Biochemist: The target is an MmcQ/YjbR family DNA-binding protein from Bacteroidota: MDVFYSPYLNFLRQTVEHLPAVTEKLCFETPAFYVNDKLFARIREDGETLVINTEERDKWIEEDPDTFYITDHYLKSKYMLISLSSVKQVTLKELLTRAWKNRAPKKLLKLFEENNE

The starting nanobody, numbered sequentially along its chain, is: DVQLVESGGGLVQAGGSLRLSCAASGFTVSDYAMYWGRQAPGKGREWVSGIYLIFDMTAYAKSVKGRFTISRDNAKNTLYLQMNNLKPEDTALYYCARPGHGLNRNLYWGQGTQVTVSS

This is the structural model for those sequences.
């Protein structure tokens, strides 16, 4: 599937739209989402796999290794792969928000948390 | 074990209708995106339609949009393809598929059901 025509890409765009200061640009020739020039999520060339920043990788992989996983390339990073075909919508939205928070500057994070209490 | 078993194919006149079924076992159909594909004689595999988990959305190849409808019955763990206004170029082996997941990137798919559309 061509990633630029993936319905998952449209869902990702809609999901991150409400997060402050998100920009979209290409990373490894596929759409990627940044805050403060720091990558927090990227859809891969297959249009069905998301690369996402996370602090809780081992927990997610233990709970659902069919959906959450890594390859050797990501072993020494704070990124995880998500199979978009099996992830639940609520979980995906939560993970995207957490990934944004992990990469957002502290000033922006404070503003976001005050507005969403 | 993941198994997908297609049924409902057959011989039909152009302009006719068929409903294909895909019975799934070894997993819950509502937990995954599911696809229909087809392979015409002497041609490669073609994606036909998909139904997606994280949003209530269906998608169709341009050649079948408006004529085919994908659906599922979660109680029966079964995927369907309603095919209307069939054309001779729809003649193919039709198969359902579940996307690969985790480290297993290969599609799971059934053996298919033959659809033959006479002019």
């Amino acid at each position: 599937m061509d990633v630029f025509y993936s319905p998952y890409l449209n869902f990702l765009r809609q999901t991150v739209e409400h997060l402050p200061a998100v920009t979209e640009k290409l990373c490894f020739e596929t759409p990627a989402f940044y805050v403060n020039d720091k990558l927090f999520a990227r859809i891969r060339e297959d249009g069905e796999t998301l690369v996402i920043n996370t602090e809780e990788r081992d927990k997610w992989i233990e709970e659902d290794p069919d959906t959450f996983y890594i390859t050797d390339h990501y072993l020494k990073s704070k990124y995880m792969l998500i199979s978009l075909s099996s992830v639940k919508q609520v979980t995906l939205k939560e993970l995207l928000t957490r990934a944004w928070k992990n990469r957002a500057p502290k000033k922006l994070l404070k503003l976001f948390e005050e507005n969403n209490e | 074990d993941v198994q997908l078993v297609e049924s409902g194919g057959g011989l039909v006149q152009a302009g006719g209708s068929l409903r294909l079924s895909c019975a799934a076992s070894g997993f819950t159909v509502s937990d995954y995106a599911m696809y229909w594909g087809r392979q015409a004689p002497g041609k490669g595999r073609e994606w036909v339609s998909g139904i997606y988990l994280i949003f209530d959305m269906t998608a169709y190849a341009k050649s079948v949009k408006g004529r085919f409808t994908i659906s599922r019955d979660n109680a029966k763990n079964t995927l369907y393809l309603q095919m209307n206004n069939l054309k001779p170029e729809d003649t193919a082996l039709y198969y359902c598929a579940r996307p690969g997941h985790g480290l297993n990137r290969n599609l799971y798919w059934g053996q298919g059901t033959q659809v033959t559309v006479s002019s």

Structural biologist: Every structure and outcome here is a computed prediction, with no laboratory measurement behind it.

Biochemist: What happens with L103→P, in the binder's CDR3?

Structural biologist: The modelled interface deteriorates, so the starting design remains our reference, the best so far. L103 rests against the target's Y69 and T71, whereas the proline mutant cannot be placed reliably. Proline restricts the backbone and may distort the loop, but there are no dependable new contacts to check that against.

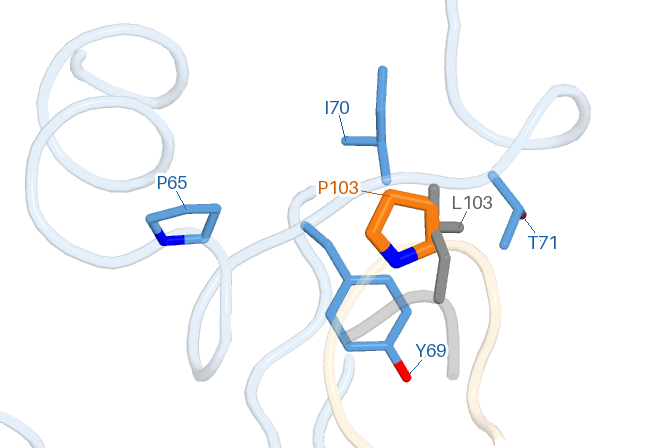
L103→P, with the old side chain in gray, the new one in orange, and target residues P65, Y69, I70 and T71 in blue. Dashes in these pictures mark polar contacts in a single prediction; the text goes by what most predictions agree on, which may be fewer bonds.

Biochemist: And F55→G, in CDR2?

Structural biologist: It scores above the reference and takes its place. The phenylalanine's packing against target P7, Y8 and F11 is gone, and the backbone hydrogen bond to target Q89 passes from binder I54 to G55. Glycine may let the loop adopt a shape that is worth more than the ring's contacts.

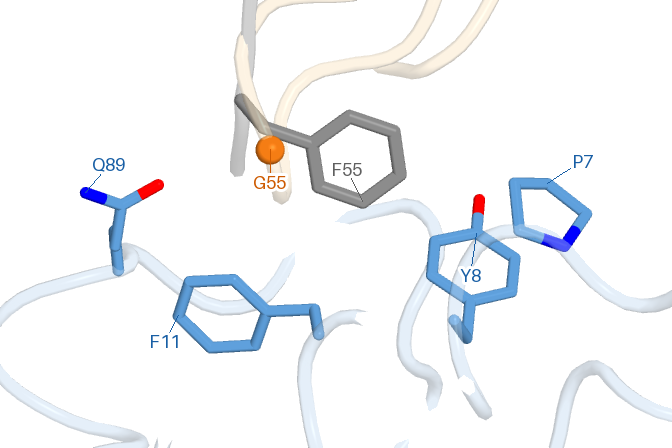
F55→G beside target residues P7, Y8, F11 and Q89.

Biochemist: How does A33→Q fare in CDR1?

Structural biologist: It scores far below the reference. A33 sits against target S85, and their backbones share a hydrogen bond. With glutamine, no trustworthy arrangement emerges. Such a close approach of the two chains probably leaves little room for a long side chain.

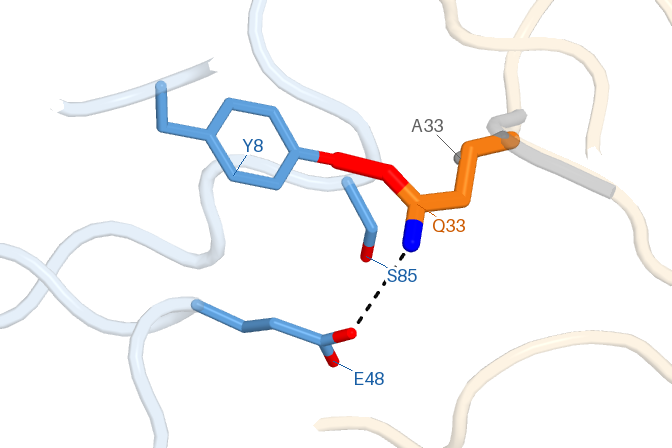
A33→Q with target residues Y8, E48 and S85.

Biochemist: What about L53→N, in CDR2?

Structural biologist: The modelled interface improves, and this mutant becomes the reference. Leucine simply leans on target S86. Asparagine lies against target S85 and hydrogen-bonds to Y8 and to the backbone of L84 and V87. Its amide can both donate and accept hydrogen bonds, which seems to outweigh binder I54 losing touch with target V87 and L92.

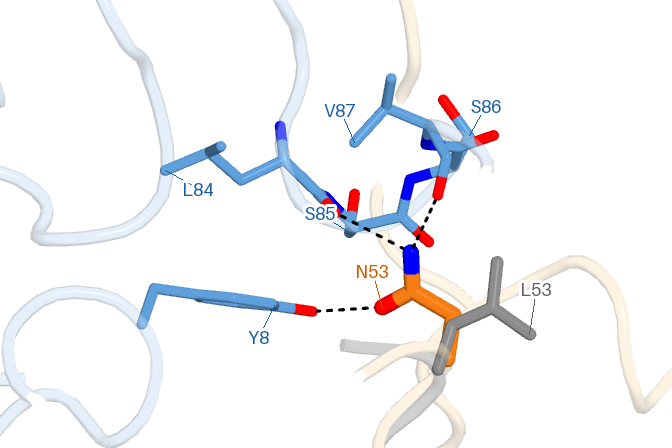
L53→N among target residues Y8, L84, S85, S86 and V87.

Biochemist: Next door, what does I54→F do?

Structural biologist: That mutant scores below the reference. Isoleucine contacts target Y8, F11 and Q89; phenylalanine keeps these and also reaches V87 and L92. However, binder G55 loses its backbone hydrogen bond to target Q89, so the larger ring may gain its packing by nudging the loop out of position.

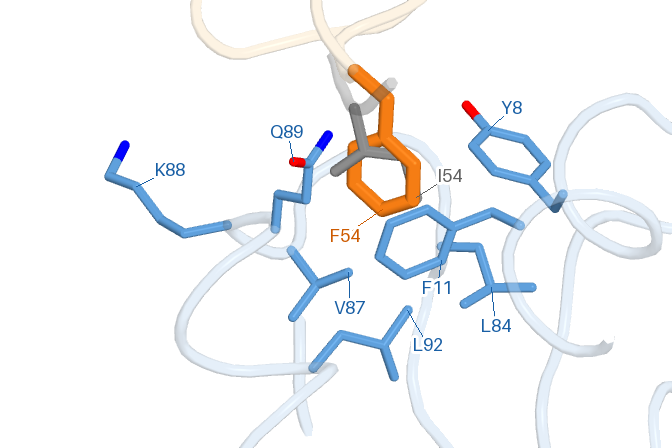
I54→F with target residues Y8, F11, L84, V87, K88, Q89 and L92.

Biochemist: And I54→S?

Structural biologist: The modelled interface deteriorates sharply, and I54 stays. The prediction settles on no reliable placement for this mutant. A small polar serine presumably cannot cover the target's aromatic Y8 and F11 as isoleucine does. Together, the two substitutions suggest a site for a medium-sized hydrophobic group.

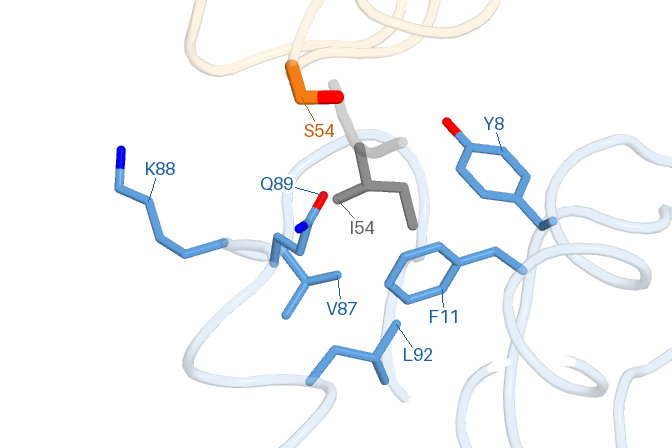
I54→S laid onto the earlier design's pose, with target residues Y8, F11, V87, K88, Q89 and L92.

Biochemist: Back in CDR3, what comes of H101→T?

Structural biologist: It scores far above the reference and is carried forward as the new one. Histidine lies against target D66 and hydrogen-bonds to it. Threonine bonds to the backbone of D66 instead and nestles against target S83, while binder M57 gains contact with target F11. The shorter side chain may let the nanobody seat more snugly.

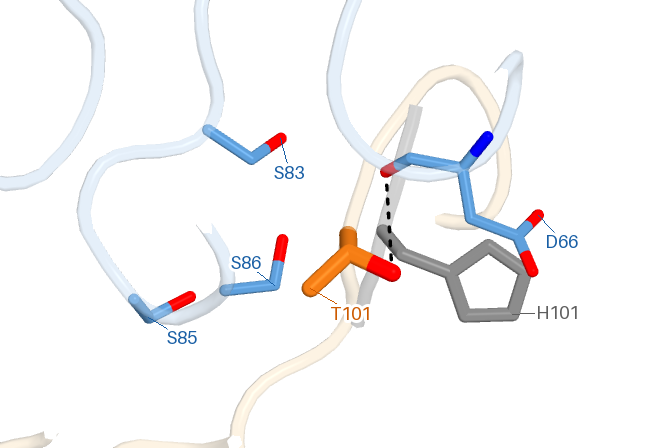
H101→T near target residues D66, S83, S85 and S86.

Biochemist: How about Y52→R, in CDR2?

Structural biologist: This one scores far below the reference. Tyrosine lies against target P7 and Y8. Arginine contacts target Y8 and F11 and hydrogen-bonds to the backbone of L84 and V87, but the nanobody is now docked differently, so these are not additions to the existing interface. The tyrosine ring may help set the binder's orientation.

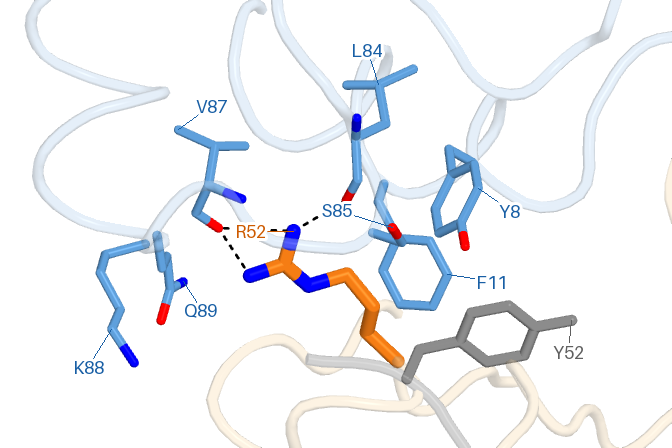
Y52→R with target residues Y8, F11, L84, S85, V87, K88 and Q89.

Biochemist: What is the effect of P99→Y, in CDR3?

Structural biologist: The modelled interface deteriorates greatly. Proline touches target S85, whereas tyrosine lies against target E48, which loses its hydrogen bond with binder Y35. The bulky ring plausibly disrupts that pairing. New contacts do not compensate: binder R105 forms a salt bridge with E48, N53 bonds to the target's S85 backbone, and T101 meets target D66.

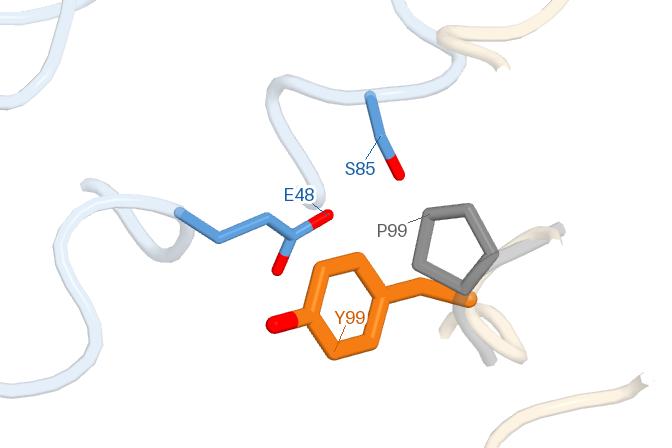
P99→Y beside target residues E48 and S85.

Biochemist: And G102→H, in the same loop?

Structural biologist: It scores far below the reference. Glycine's backbone hydrogen-bonds to target S83 and to the backbone of target D66. Histidine trades both bonds for packing against D66 and Y69. Binder T101 now leans on D66 but loses its own backbone bond there and its S83 contact, and binder M57 leaves target F11. A side chain here appears to dislodge the loop.

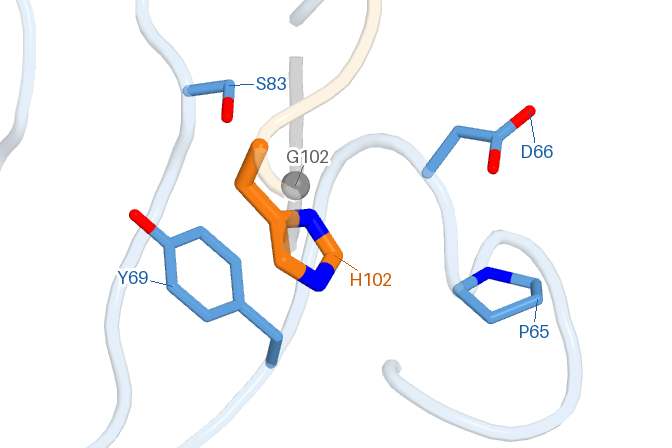
G102→H with target residues P65, D66, Y69 and S83.

Biochemist: What does G55→K do in CDR2?

Structural biologist: The modelled interface deteriorates. Lysine keeps the backbone hydrogen bond to target Q89, adds a bond to target Q14 and lies along F11. Meanwhile binder M57 loses F11, so lysine may be displacing a better partner for that ring.

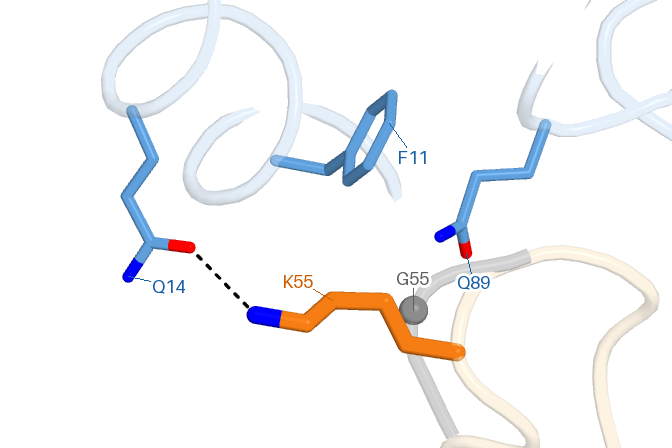
G55→K near target residues F11, Q14 and Q89.

Biochemist: What about M57→E, also in CDR2?

Structural biologist: That substitution scores far below the reference. Methionine covers target P7 and F11, while glutamate only grazes P7. Binder N53 gains a bond to the target's S85 backbone, but a charged carboxylate is probably a poor replacement on this hydrophobic patch.

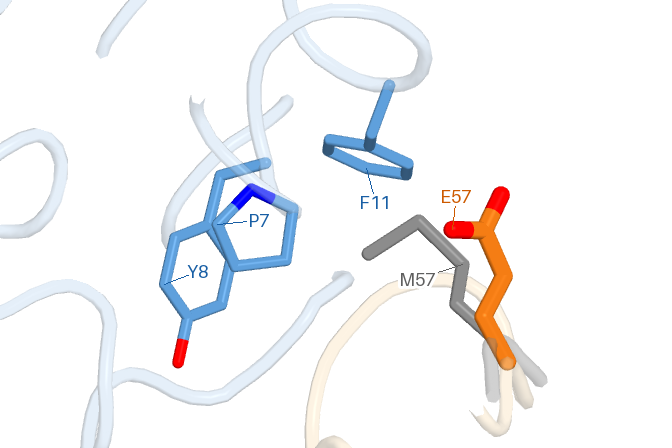
M57→E beside target residues P7, Y8 and F11.

Biochemist: How does Y52→P turn out?

Structural biologist: The modelled interface deteriorates severely. Tyrosine's packing on target P7 and Y8 disappears, and proline finds no consistent partner. Binder M57 also loses target P7 and F11, and binder Y35 loses E48. Some contacts form elsewhere, including a salt bridge from binder R105 to target E48, but the spread of losses again suggests that Y52 helps position its neighbours.

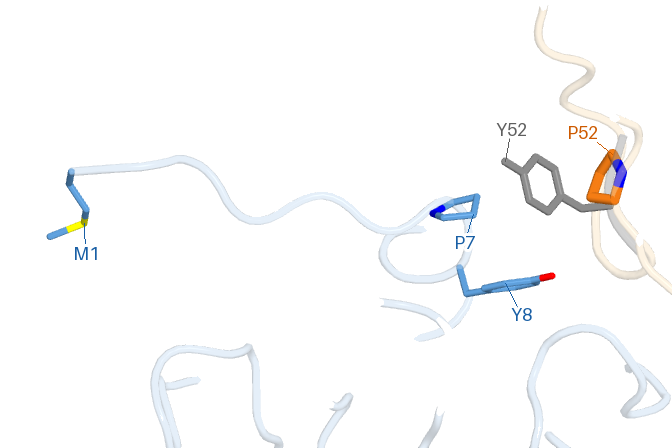
Y52→P with target residues M1, P7 and Y8.

Biochemist: And G102→V, in CDR3?

Structural biologist: It scores far below the reference. Valine keeps the backbone-to-backbone bond with target D66 and touches D66, T67 and Y69, but loses the bond to S83. Binder T101 and L103 make new hydrogen bonds to D66, yet T101 gives up the target's D66 backbone and S83, and L103 leaves Y69. The loop's original fit seems to matter more than the added contacts.

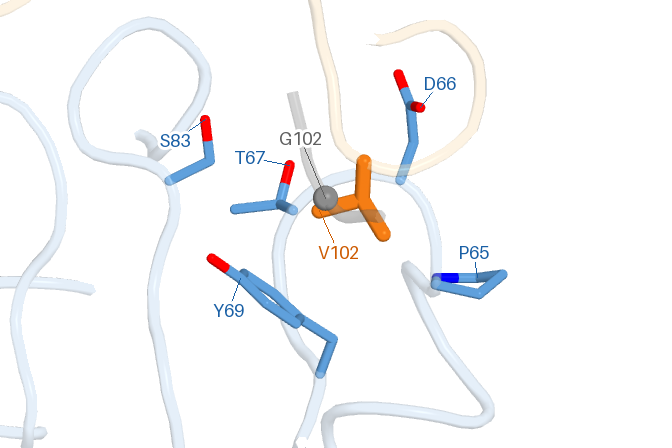
G102→V among target residues P65, D66, T67, Y69 and S83.

Biochemist: What about G102→L?

Structural biologist: Again the modelled interface deteriorates sharply. Leucine loses both of glycine's hydrogen bonds and takes over target Y69 from binder L103, while T101 shifts as it does in the histidine mutant. All three replacements break the bond to target S83 and disturb binder T101, which points to a lack of room for these side chains.

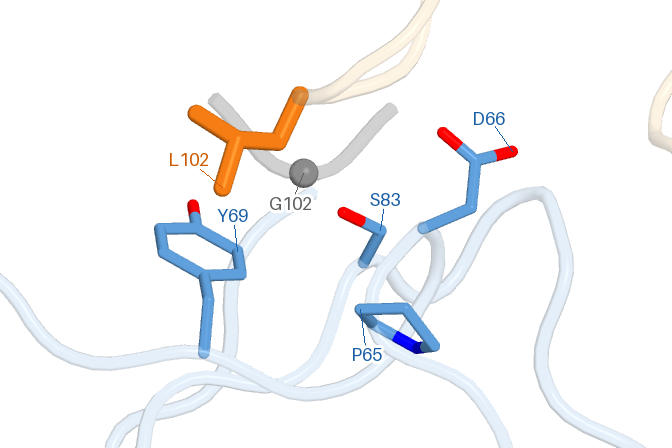
G102→L with target residues P65, D66, Y69 and S83.

Biochemist: In CDR1, how does Y35→R fare?

Structural biologist: The mutant scores far below the reference. Tyrosine hydrogen-bonds to target E48, but arginine, despite its complementary charge, makes no lasting contact with the target. Binder I54 also loses target Q89, and M57 loses target F11. The rigid ring probably positions its hydroxyl in a way that a flexible arginine cannot match.

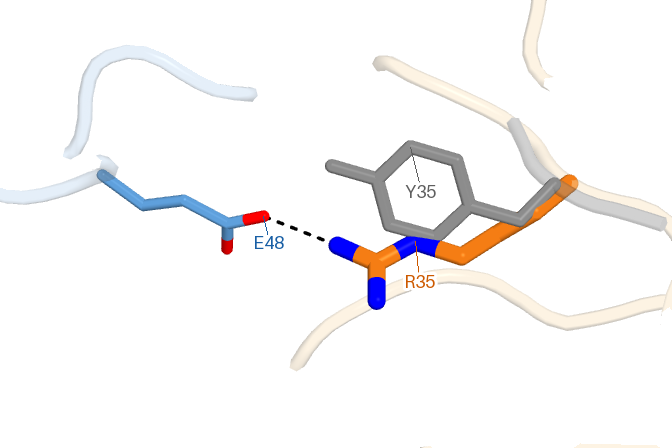
Y35→R with target residue E48.

Biochemist: What happens with G55→S, in CDR2?

Structural biologist: It scores below the reference. Serine preserves the backbone bond to target Q89, but binder M57 again loses target F11. Since phenylalanine, lysine and even small serine all trail glycine, the likeliest common explanation is that this part of the loop benefits from glycine's backbone freedom.

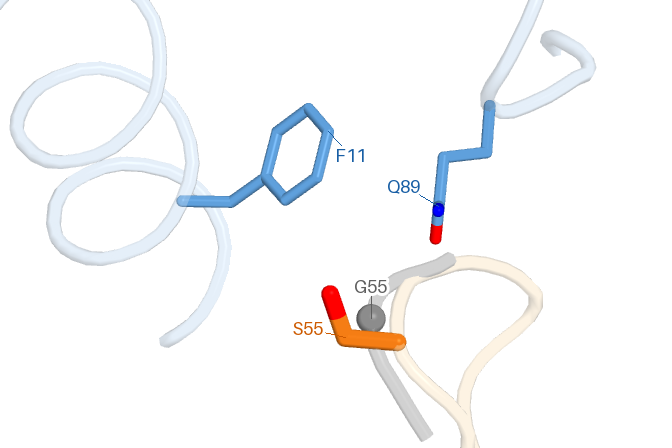
G55→S beside target residues F11 and Q89.

Biochemist: And L103→S, in CDR3?

Structural biologist: It scores about level with the reference, which is kept. Serine touches target Y69 just as leucine does, and binder T101 gains a hydrogen bond and packing with target D66. A large hydrophobic group seems unnecessary here, which fits the idea that proline's problem lies in its backbone.

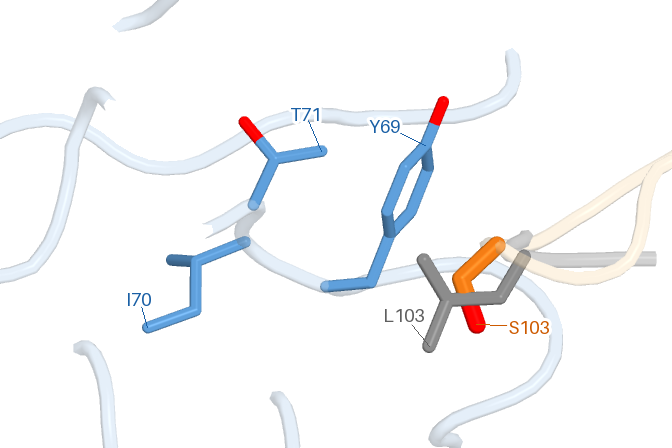
L103→S near target residues Y69, I70 and T71.

Biochemist: What does N53→I do in CDR2?

Structural biologist: The modelled interface deteriorates, so N53 stays. Isoleucine rests on target S86, as leucine does, and cannot reproduce asparagine's hydrogen bonds to target Y8 and the L84 and V87 backbone. Binder M57 also loses target F11. Although binder Y32 and T101 gain bonds to target D66, and I54 regains target V87, the site appears to prefer the polar amide.

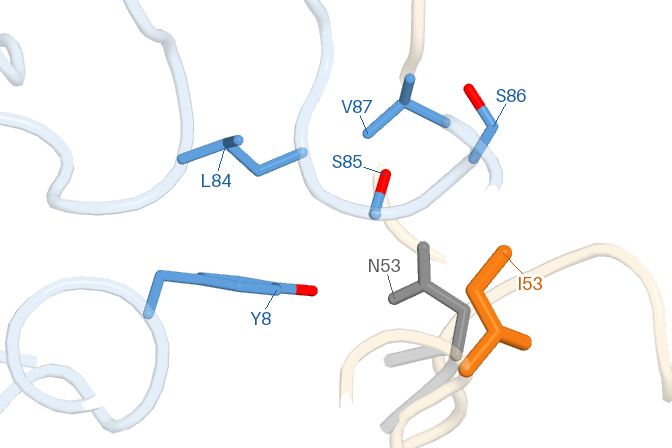
N53→I among target residues Y8, L84, S85, S86 and V87.

Biochemist: Which design ranks highest overall?

Structural biologist: The one combining L53→N, F55→G and H101→T. It scores far above the start, and its interface is predicted with confidence. Its sequence is: DVQLVESGGGLVQAGGSLRLSCAASGFTVSDYAMYWGRQAPGKGREWVSGIYNIGDMTAYAKSVKGRFTISRDNAKNTLYLQMNNLKPEDTALYYCARPGTGLNRNLYWGQGTQVTVSS

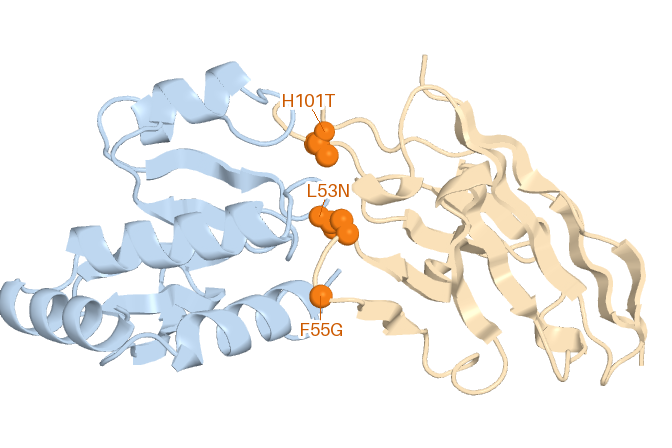
The whole final complex, with the target in pale blue, the binder in pale orange and the side chains that differ from the start as orange spheres.

Biochemist: So what does this target want from a binder?

Structural biologist: The predictions favor well-fitted hydrophobic cover for the target's P7, Y8 and F11. On the binder, that means an aromatic Y52, a medium-sized I54 and a nonpolar M57, with glycine at 55 offering its backbone to target Q89.

They also favor compact residues that can approach the target's backbone. Binder A33 pairs with target S85, the amide of N53 with target L84 and V87, and T101 and G102 with target D66, alongside S83. Binder P99 fits against S85, and Y35 supplies a hydrogen bond to target E48. Binder D31 forms a salt bridge with target K88, though no mutant tests its importance. Position 103 is more tolerant, accepting leucine or serine.

The predictions argue against bulk at binder positions 33, 99 and 102, proline at 52 or 103, and arginine in place of Y35 or Y52. They also disfavor aliphatic residues at 53, serine or phenylalanine at 54, replacing glycine at 55, and a negative charge at 57. Added contacts tend not to help when they cost the backbone hydrogen bonds that appear to seat these loops.